# Side-chain replacements in a minibinder against a bacterial cold-shock protein

A tryptophan stands out on the strand surface of this bacterial cold-shock protein, in an aromatic patch bordered by charged side chains. Every structure and outcome described here is computed, and none rests on a binding measurement.

Target sequence: MSGRFLTNSRRTGCVSIEPRGSEREEDRTLKERGLVKWFNAAKGYGFIQRDTGEDVFVHFTAIEMSGYRSLDEGTEVEYMLYQGPKGLLARDVIPAAVAVGD

Starting minibinder, 93 residues: PEVYVISEGISDEIYEEYARKLYRIAIYIARKRGINPETSNLYFRIELYPNGIYEIDIMIRDNITGKRELVELNLTKKQLREWFRRMLKLADQ

Backbone model:
Amino acid sequence: MSGRFLTNSRRTGCVSIEPRGSEREEDRTLKERGLVKWFNAAKGYGFIQRDTGEDVFVHFTAIEMSGYRSLDEGTEVEYMLYQGPKGLLARDVIPAAVAVGD
Amino acid sequence: PEVYVISEGISDEIYEEYARKLYRIAIYIARKRGINPETSNLYFRIELYPNGIYEIDIMIRDNITGKRELVELNLTKKQLREWFRRMLKLADQ
């Protein structure tokens, strides 16, 4: 049974999954697509689900839109994956235009 | 099932203590609301603001059905201690 707690980047960082500067160019160009799993507009944050299964935190200030910054559940987004001190973060989050199909 | 914790303004020791308590409480809440904890992710926010208020959020979301429950609290330390006491008593019954 999973009784585990996912600690923000507080894990003893030796685990370094992949982002250990594996390629500097990769750090700067690491854009991913994911689906908004949930976003609470009143609280200003939510989570994006990566294709690899884990959830990535998104704060409203990381959303690249003018005006009201929020995300609809199920929206496909592009974002930069960042390993922050408290866990995986999404930066530069924008809706993926290609997912609109209009 | 995964647990994600967002924290700010608290020590690592408080983070660990509160995360463990919230886990037990979230399981209780999930069952009370008819949400299967075995297929759900849990998301906690534990933030201590400079004015001494704790923000505590518990989001429970079933990965299969999408069913969810959100509990949000803004409490002083004293209120939070009492809230933990009450909820853990319920969760342990």

In the starting model, binder Y4, I6, Y43, R45 and M59 cover the target's W38, Y45, F47 and F57. Around them, binder E55, D57 and E72 pair with target K43, and binder R61 and R68 with target E73. Each round modifies the reference, meaning the best design so far, and is judged against it.

## Round 1: E2→D and V5→T

If E2→D and V5→T are introduced, predicted binding stays about the same. Loop position 2 trades a glancing contact with target R4 for one with N8, while position 5, on strand 1, grazes target R11 instead of L6. The binder shifts without benefit, and the starting design remains the reference.

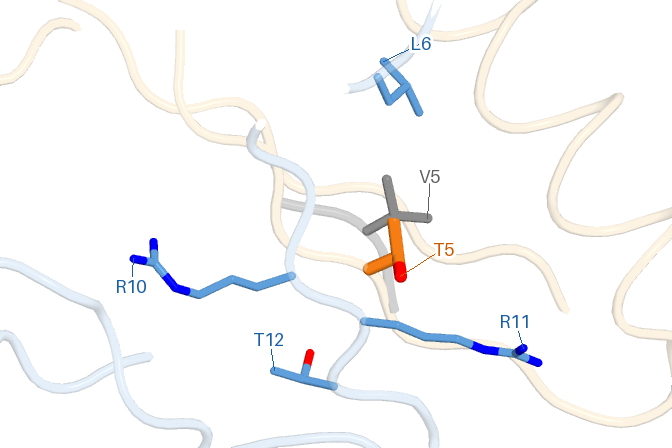
V5→T near target L6, R10, R11 and T12, with the old side chain gray, the new one orange and target residues blue. Each close-up shows one of several predicted models, with close polar atoms joined by dashes; the text counts only contacts that most of the models share.

## Round 2: R61→K

The model suggests that R61→K leaves affinity far lower. On strand 3, the arginine bridges to target E73 while lying against the like-charged K37. The lysine variant has no reliable placement and is dropped. Its shorter reach and more concentrated charge may preserve the repulsion while compensating for it less well.

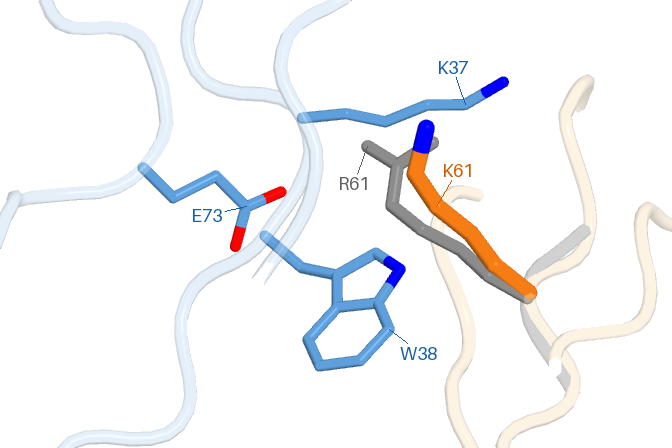
R61→K laid onto the earlier pose, with target K37, W38 and E73.

## Round 3: I6→N

With I6→N, the binder is predicted to grip the target far worse. The strand 1 isoleucine rests on target Y45, F47 and F57, and without it no convincing complex emerges. A polar amide probably covers these rings poorly, so I6 stays.

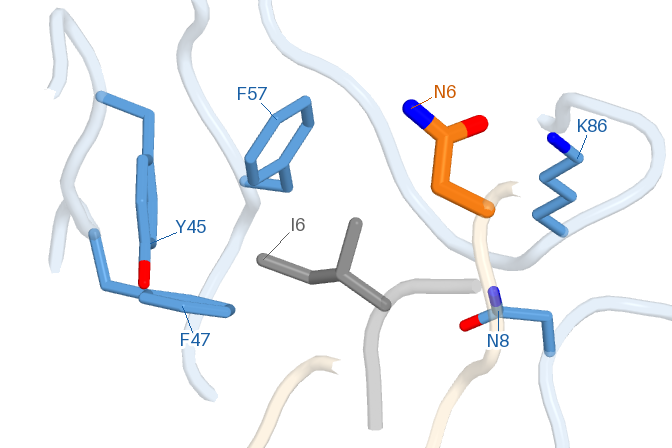
I6→N laid onto the earlier pose, with target Y45, F47 and F57.

## Round 4: E55→D

Carrying E55→D, the binder improves in predicted binding. The shorter acid on strand 3 keeps the salt bridge to target K43, although neither it nor binder E72 still presses against that lysine in the shifted complex. Aspartate may hold the charge pair with less flexibility to lose. This variant becomes the reference.

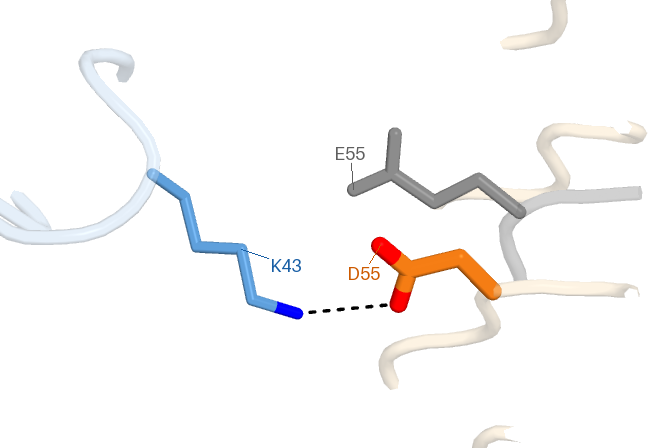
Binder E55→D beside target K43.

## Round 5: I6→Y

The I6→Y variant is predicted to underperform the reference and is set aside. Isoleucine here contacts target F5, Y45, F47 and F57, whereas tyrosine only brushes target L6 as the binder moves. The larger ring apparently cannot use the same space.

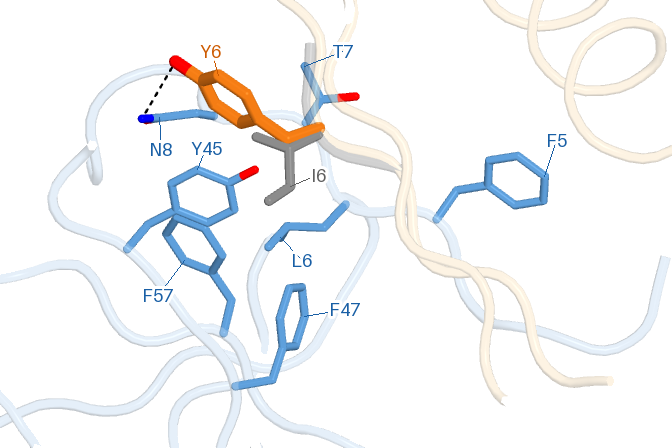
I6→Y with target F5, L6, Y45, F47 and F57.

## Round 6: V5→A and D55→A

If V5→A and D55→A are introduced, binding is expected to weaken sharply. Binder position 5 loses a backbone hydrogen bond to target L6, position 55 loses its salt bridge to target K43, and binder I6 slips off target F47. The missing charge is a plausible cause, but the replacements are not tested apart. Neither is kept.

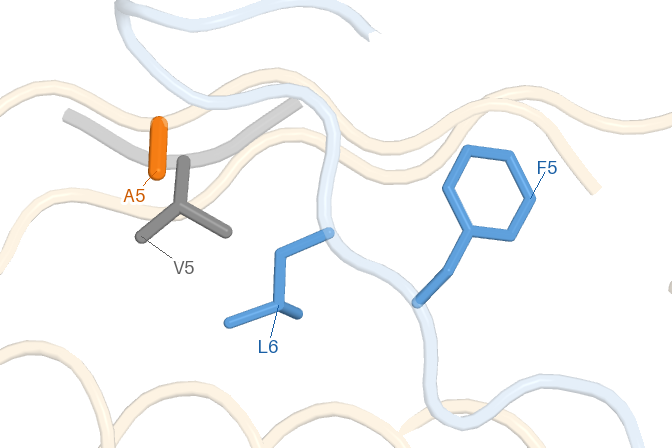
V5→A near target F5 and L6.

## Round 7: E2→P and S7→W

The model suggests that E2→P with S7→W leaves affinity higher. Position 2 has no lasting target contact before or after. On strand 1, serine only skims target G3, R4 and F5, while tryptophan lies against target K86 in an adjusted pose. An indole suits lysine's hydrocarbon stem and charge, though proline may also contribute. Both enter the reference.

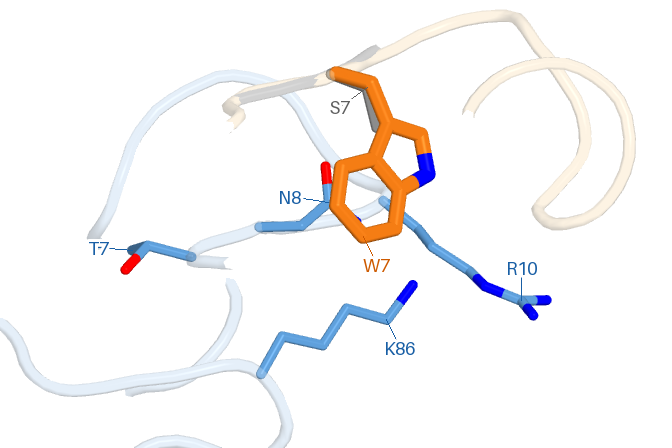
S7→W with target T7, N8, R10 and K86, the old binder laid onto the new pose.

## Round 8: Y15→E

With Y15→E, the modelled grip is far worse, and the variant is dropped. This helix 1 tyrosine has no persistent target contact in the reference, so contacts do not explain why the variant finds no dependable pose. A new charge might disturb the binder's own packing.

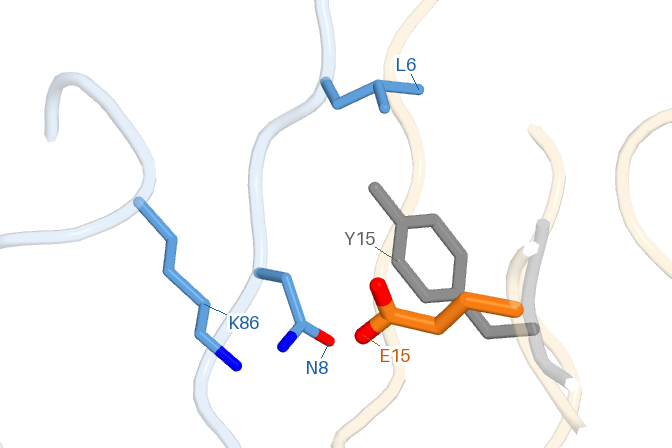
Y15→E laid onto the earlier pose, with target L6, N8 and K86.

## Round 9: I6→T

Carrying I6→T, the binder is impaired in predicted binding. Threonine holds target F57 but gives up Y45 and F47, while binder R20 and Y23 move onto target F5. It shares isoleucine's branching but probably offers too little nonpolar surface. The reference stands.

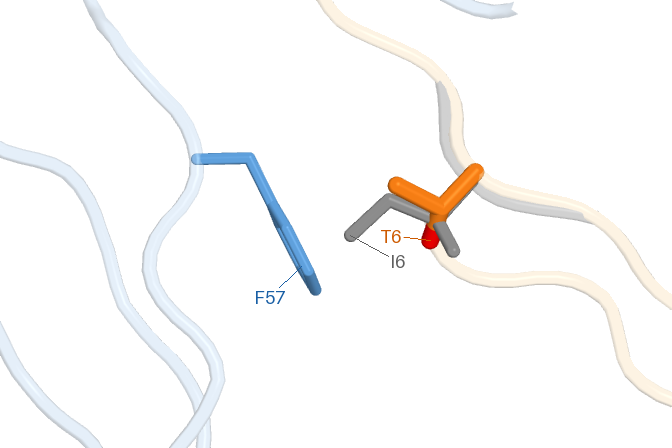
I6→T with target F57, the old binder laid onto the new pose.

## Round 10: V5→Y and D57→Y

The pair V5→Y and D57→Y falls far below the reference in the predictions. Binder V5 lightly touches target F5, L6 and T7, while D57, on strand 3, bridges to target K43 and hydrogen-bonds to Y45. The variant cannot be placed with confidence, perhaps because of the lost carboxylate or the added bulk, and is discarded.

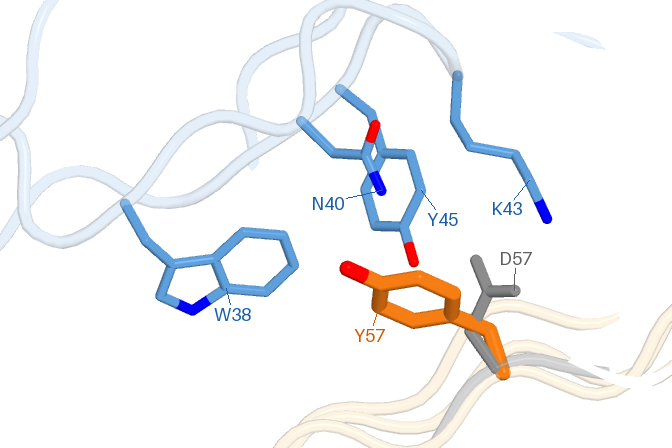
D57→Y laid onto the earlier pose, with target W38, N40, K43 and Y45.

## Round 11: P2→Y and D55→Y

If P2→Y and D55→Y are introduced, computed binding weakens greatly. Binder P2 has no stable contact to lose, but binder D55 pairs with target K43, and the variant yields no credible pose. As in round 6, removing that acid is a suspected but unisolated cause. Neither replacement goes forward.

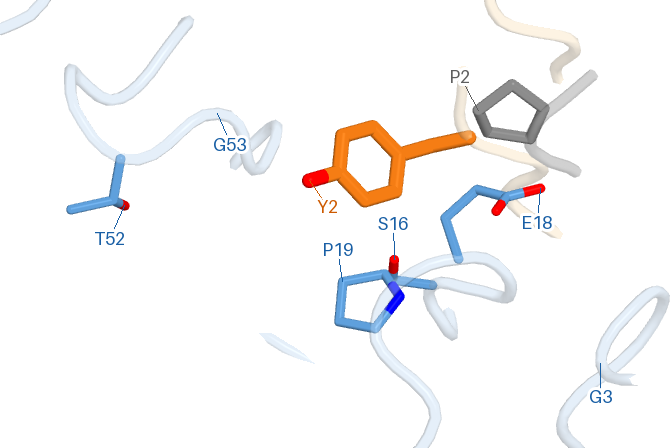
P2→Y with target G3, S16, E18, P19, T52 and G53.

## Round 12: R61→M

The model suggests that R61→M raises affinity. Methionine gives up the salt bridge to target E73 but lies against both K37 and W38, and binder Y43 gains a hydrogen bond to target K37 as the pose adjusts. Together with round 2, this suggests that nonpolar contact is worth more here than positive charge. M61 joins the reference.

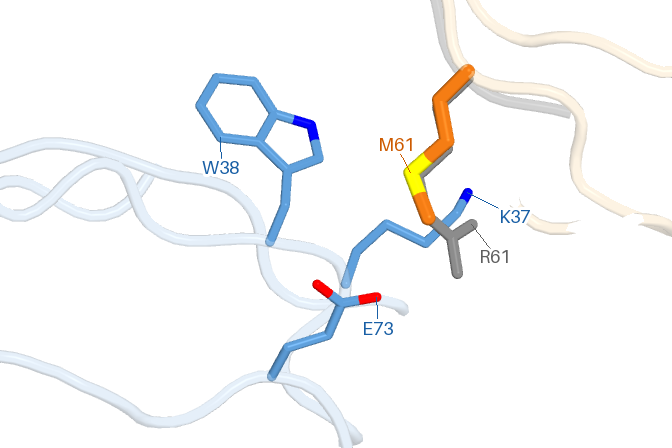
R61→M with target K37, W38 and E73.

## Round 13: Y15→F and Y43→Q

With Y15→F and Y43→Q, the binder is expected to grip far worse. Binder Y15 now contacts target L6, while Y43, on strand 2, meets target W38 and F47 and hydrogen-bonds to target K37 and D55. The variant lacks a trustworthy pose and is dropped. Glutamine probably cannot fill both roles, though the change at 15 may share the blame.

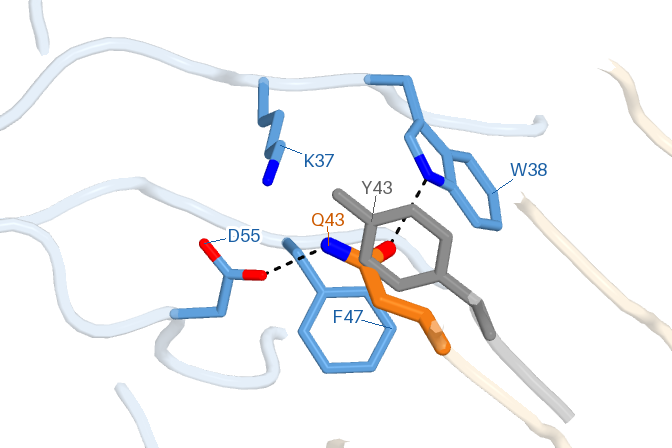
Y43→Q with target K37, W38, F47 and D55.

## Round 14: W7→S and R45→Y

Carrying W7→S and R45→Y, the binder loses predicted binding strength. Serine forfeits the side-chain contact and backbone hydrogen bond with target K86. The new strand 2 tyrosine touches target K43 and Y45 without arginine's like charge, but binder E72 loses its salt bridge to K43. The losses seem to outweigh the relief, and the reference holds.

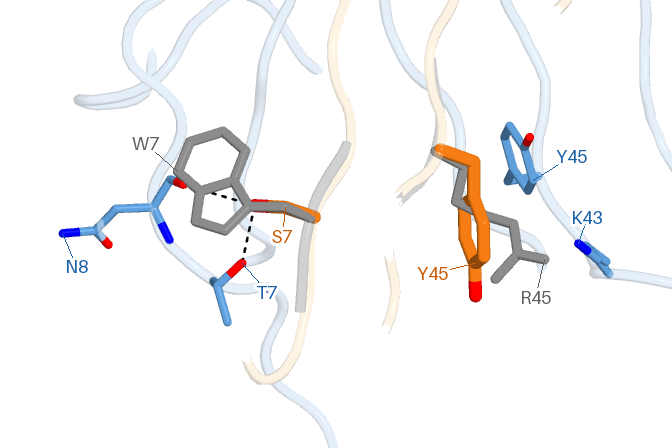
W7→S and R45→Y with target T7, N8, K43 and Y45, the old binder laid onto the new pose.

## Round 15: V3→M and R68→V

Together, V3→M and R68→V are predicted to trail the reference by a wide margin. Position 3 loses faint contacts with target F5, L6 and T7, and position 68, on strand 4, loses its salt bridge to target E73. That bridge may matter more now that position 61 is neutral, but its effect is not isolated. Both are rejected.

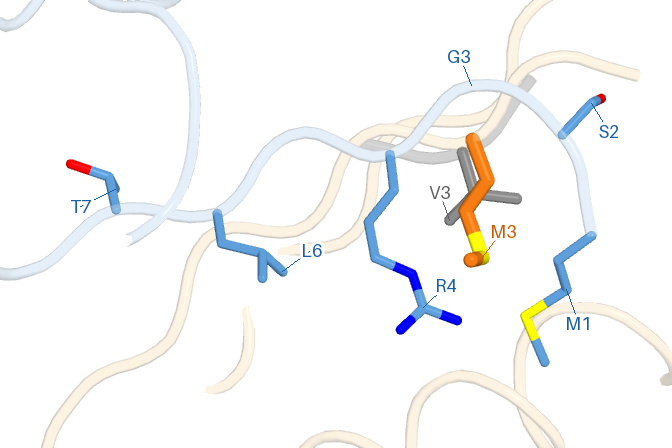
V3→M near target M1, S2, G3, R4, L6 and T7.

## Round 16: R45→G

If R45→G is introduced, predicted binding weakens severely. Glycine removes a positive charge near target K43 but scarcely reaches target Y45, and binder E72 again loses its bridge to K43. Lost ring coverage and a more flexible strand could both contribute. R45 stays.

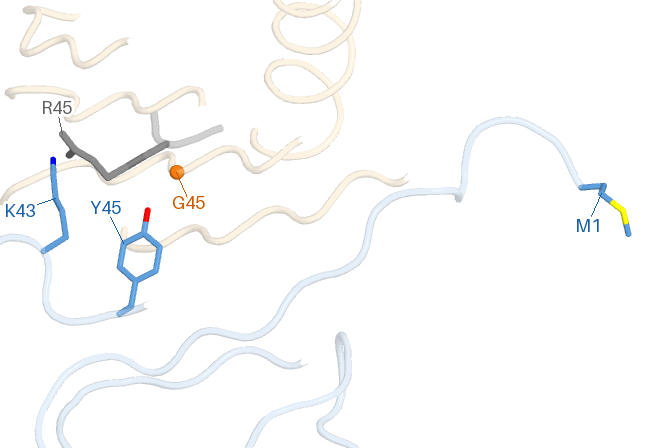
R45→G with target M1, K43 and Y45.

## Round 17: R45→M and N63→Y

The model suggests that R45→M with N63→Y leaves affinity far lower. Methionine contacts target F5 and Y45, but the loop tyrosine only grazes target K37, to which asparagine makes a hydrogen bond. Binder Y43 also loses its bond to K37, and binder I6 leaves target Y45. Either replacement could drive this rearrangement, and neither is kept.

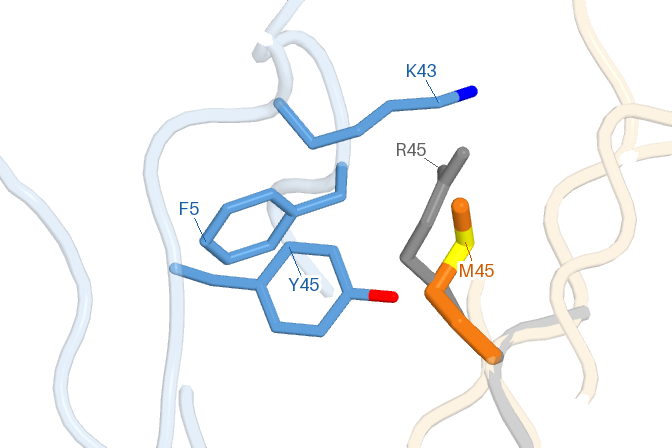
R45→M with target F5, K43 and Y45, the old binder laid onto the new pose.

## E2→P, S7→W, E55→D and R61→M together

The best design is the round 12 variant, which ranks far above the start in predicted binding and has a confidently modelled interface.

Final sequence: PPVYVIWEGISDEIYEEYARKLYRIAIYIARKRGINPETSNLYFRIELYPNGIYDIDIMIMDNITGKRELVELNLTKKQLREWFRRMLKLADQ

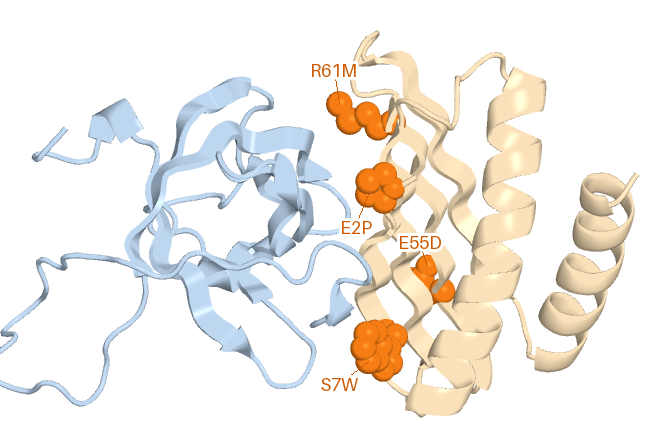
The final complex, with the target pale blue, the binder pale orange and side chains that differ from the start as orange spheres.

## What this target wants from a binder

The predictions favor closely fitted nonpolar cover for the aromatic patch. Binder position 6 prefers isoleucine over target Y45, F47 and F57, with asparagine, threonine and tyrosine all doing worse. Position 61 prefers methionine to a positive charge beside target K37 and W38. Binder Y4 and M59 extend this cover but are never varied.

At the rim, the predictions favor acids at binder positions 55, 57 and 72 around target K43, with aspartate ahead of glutamate at 55. The best design also sets W7 against target K86, R68 against target E73, and the hydrogen-bonding Y43 and N63 against target K37. Support for these residues and D57 comes from paired replacements, and for E72 from contacts alone.

The predictions argue against stripping the side chain from binder R45, despite its like-charged neighbor, and against glutamate in place of binder Y15. Similar chemistry is no guarantee either, as lysine at 61 shows: the favored side chains suit their target neighbors in reach and shape as well as in charge.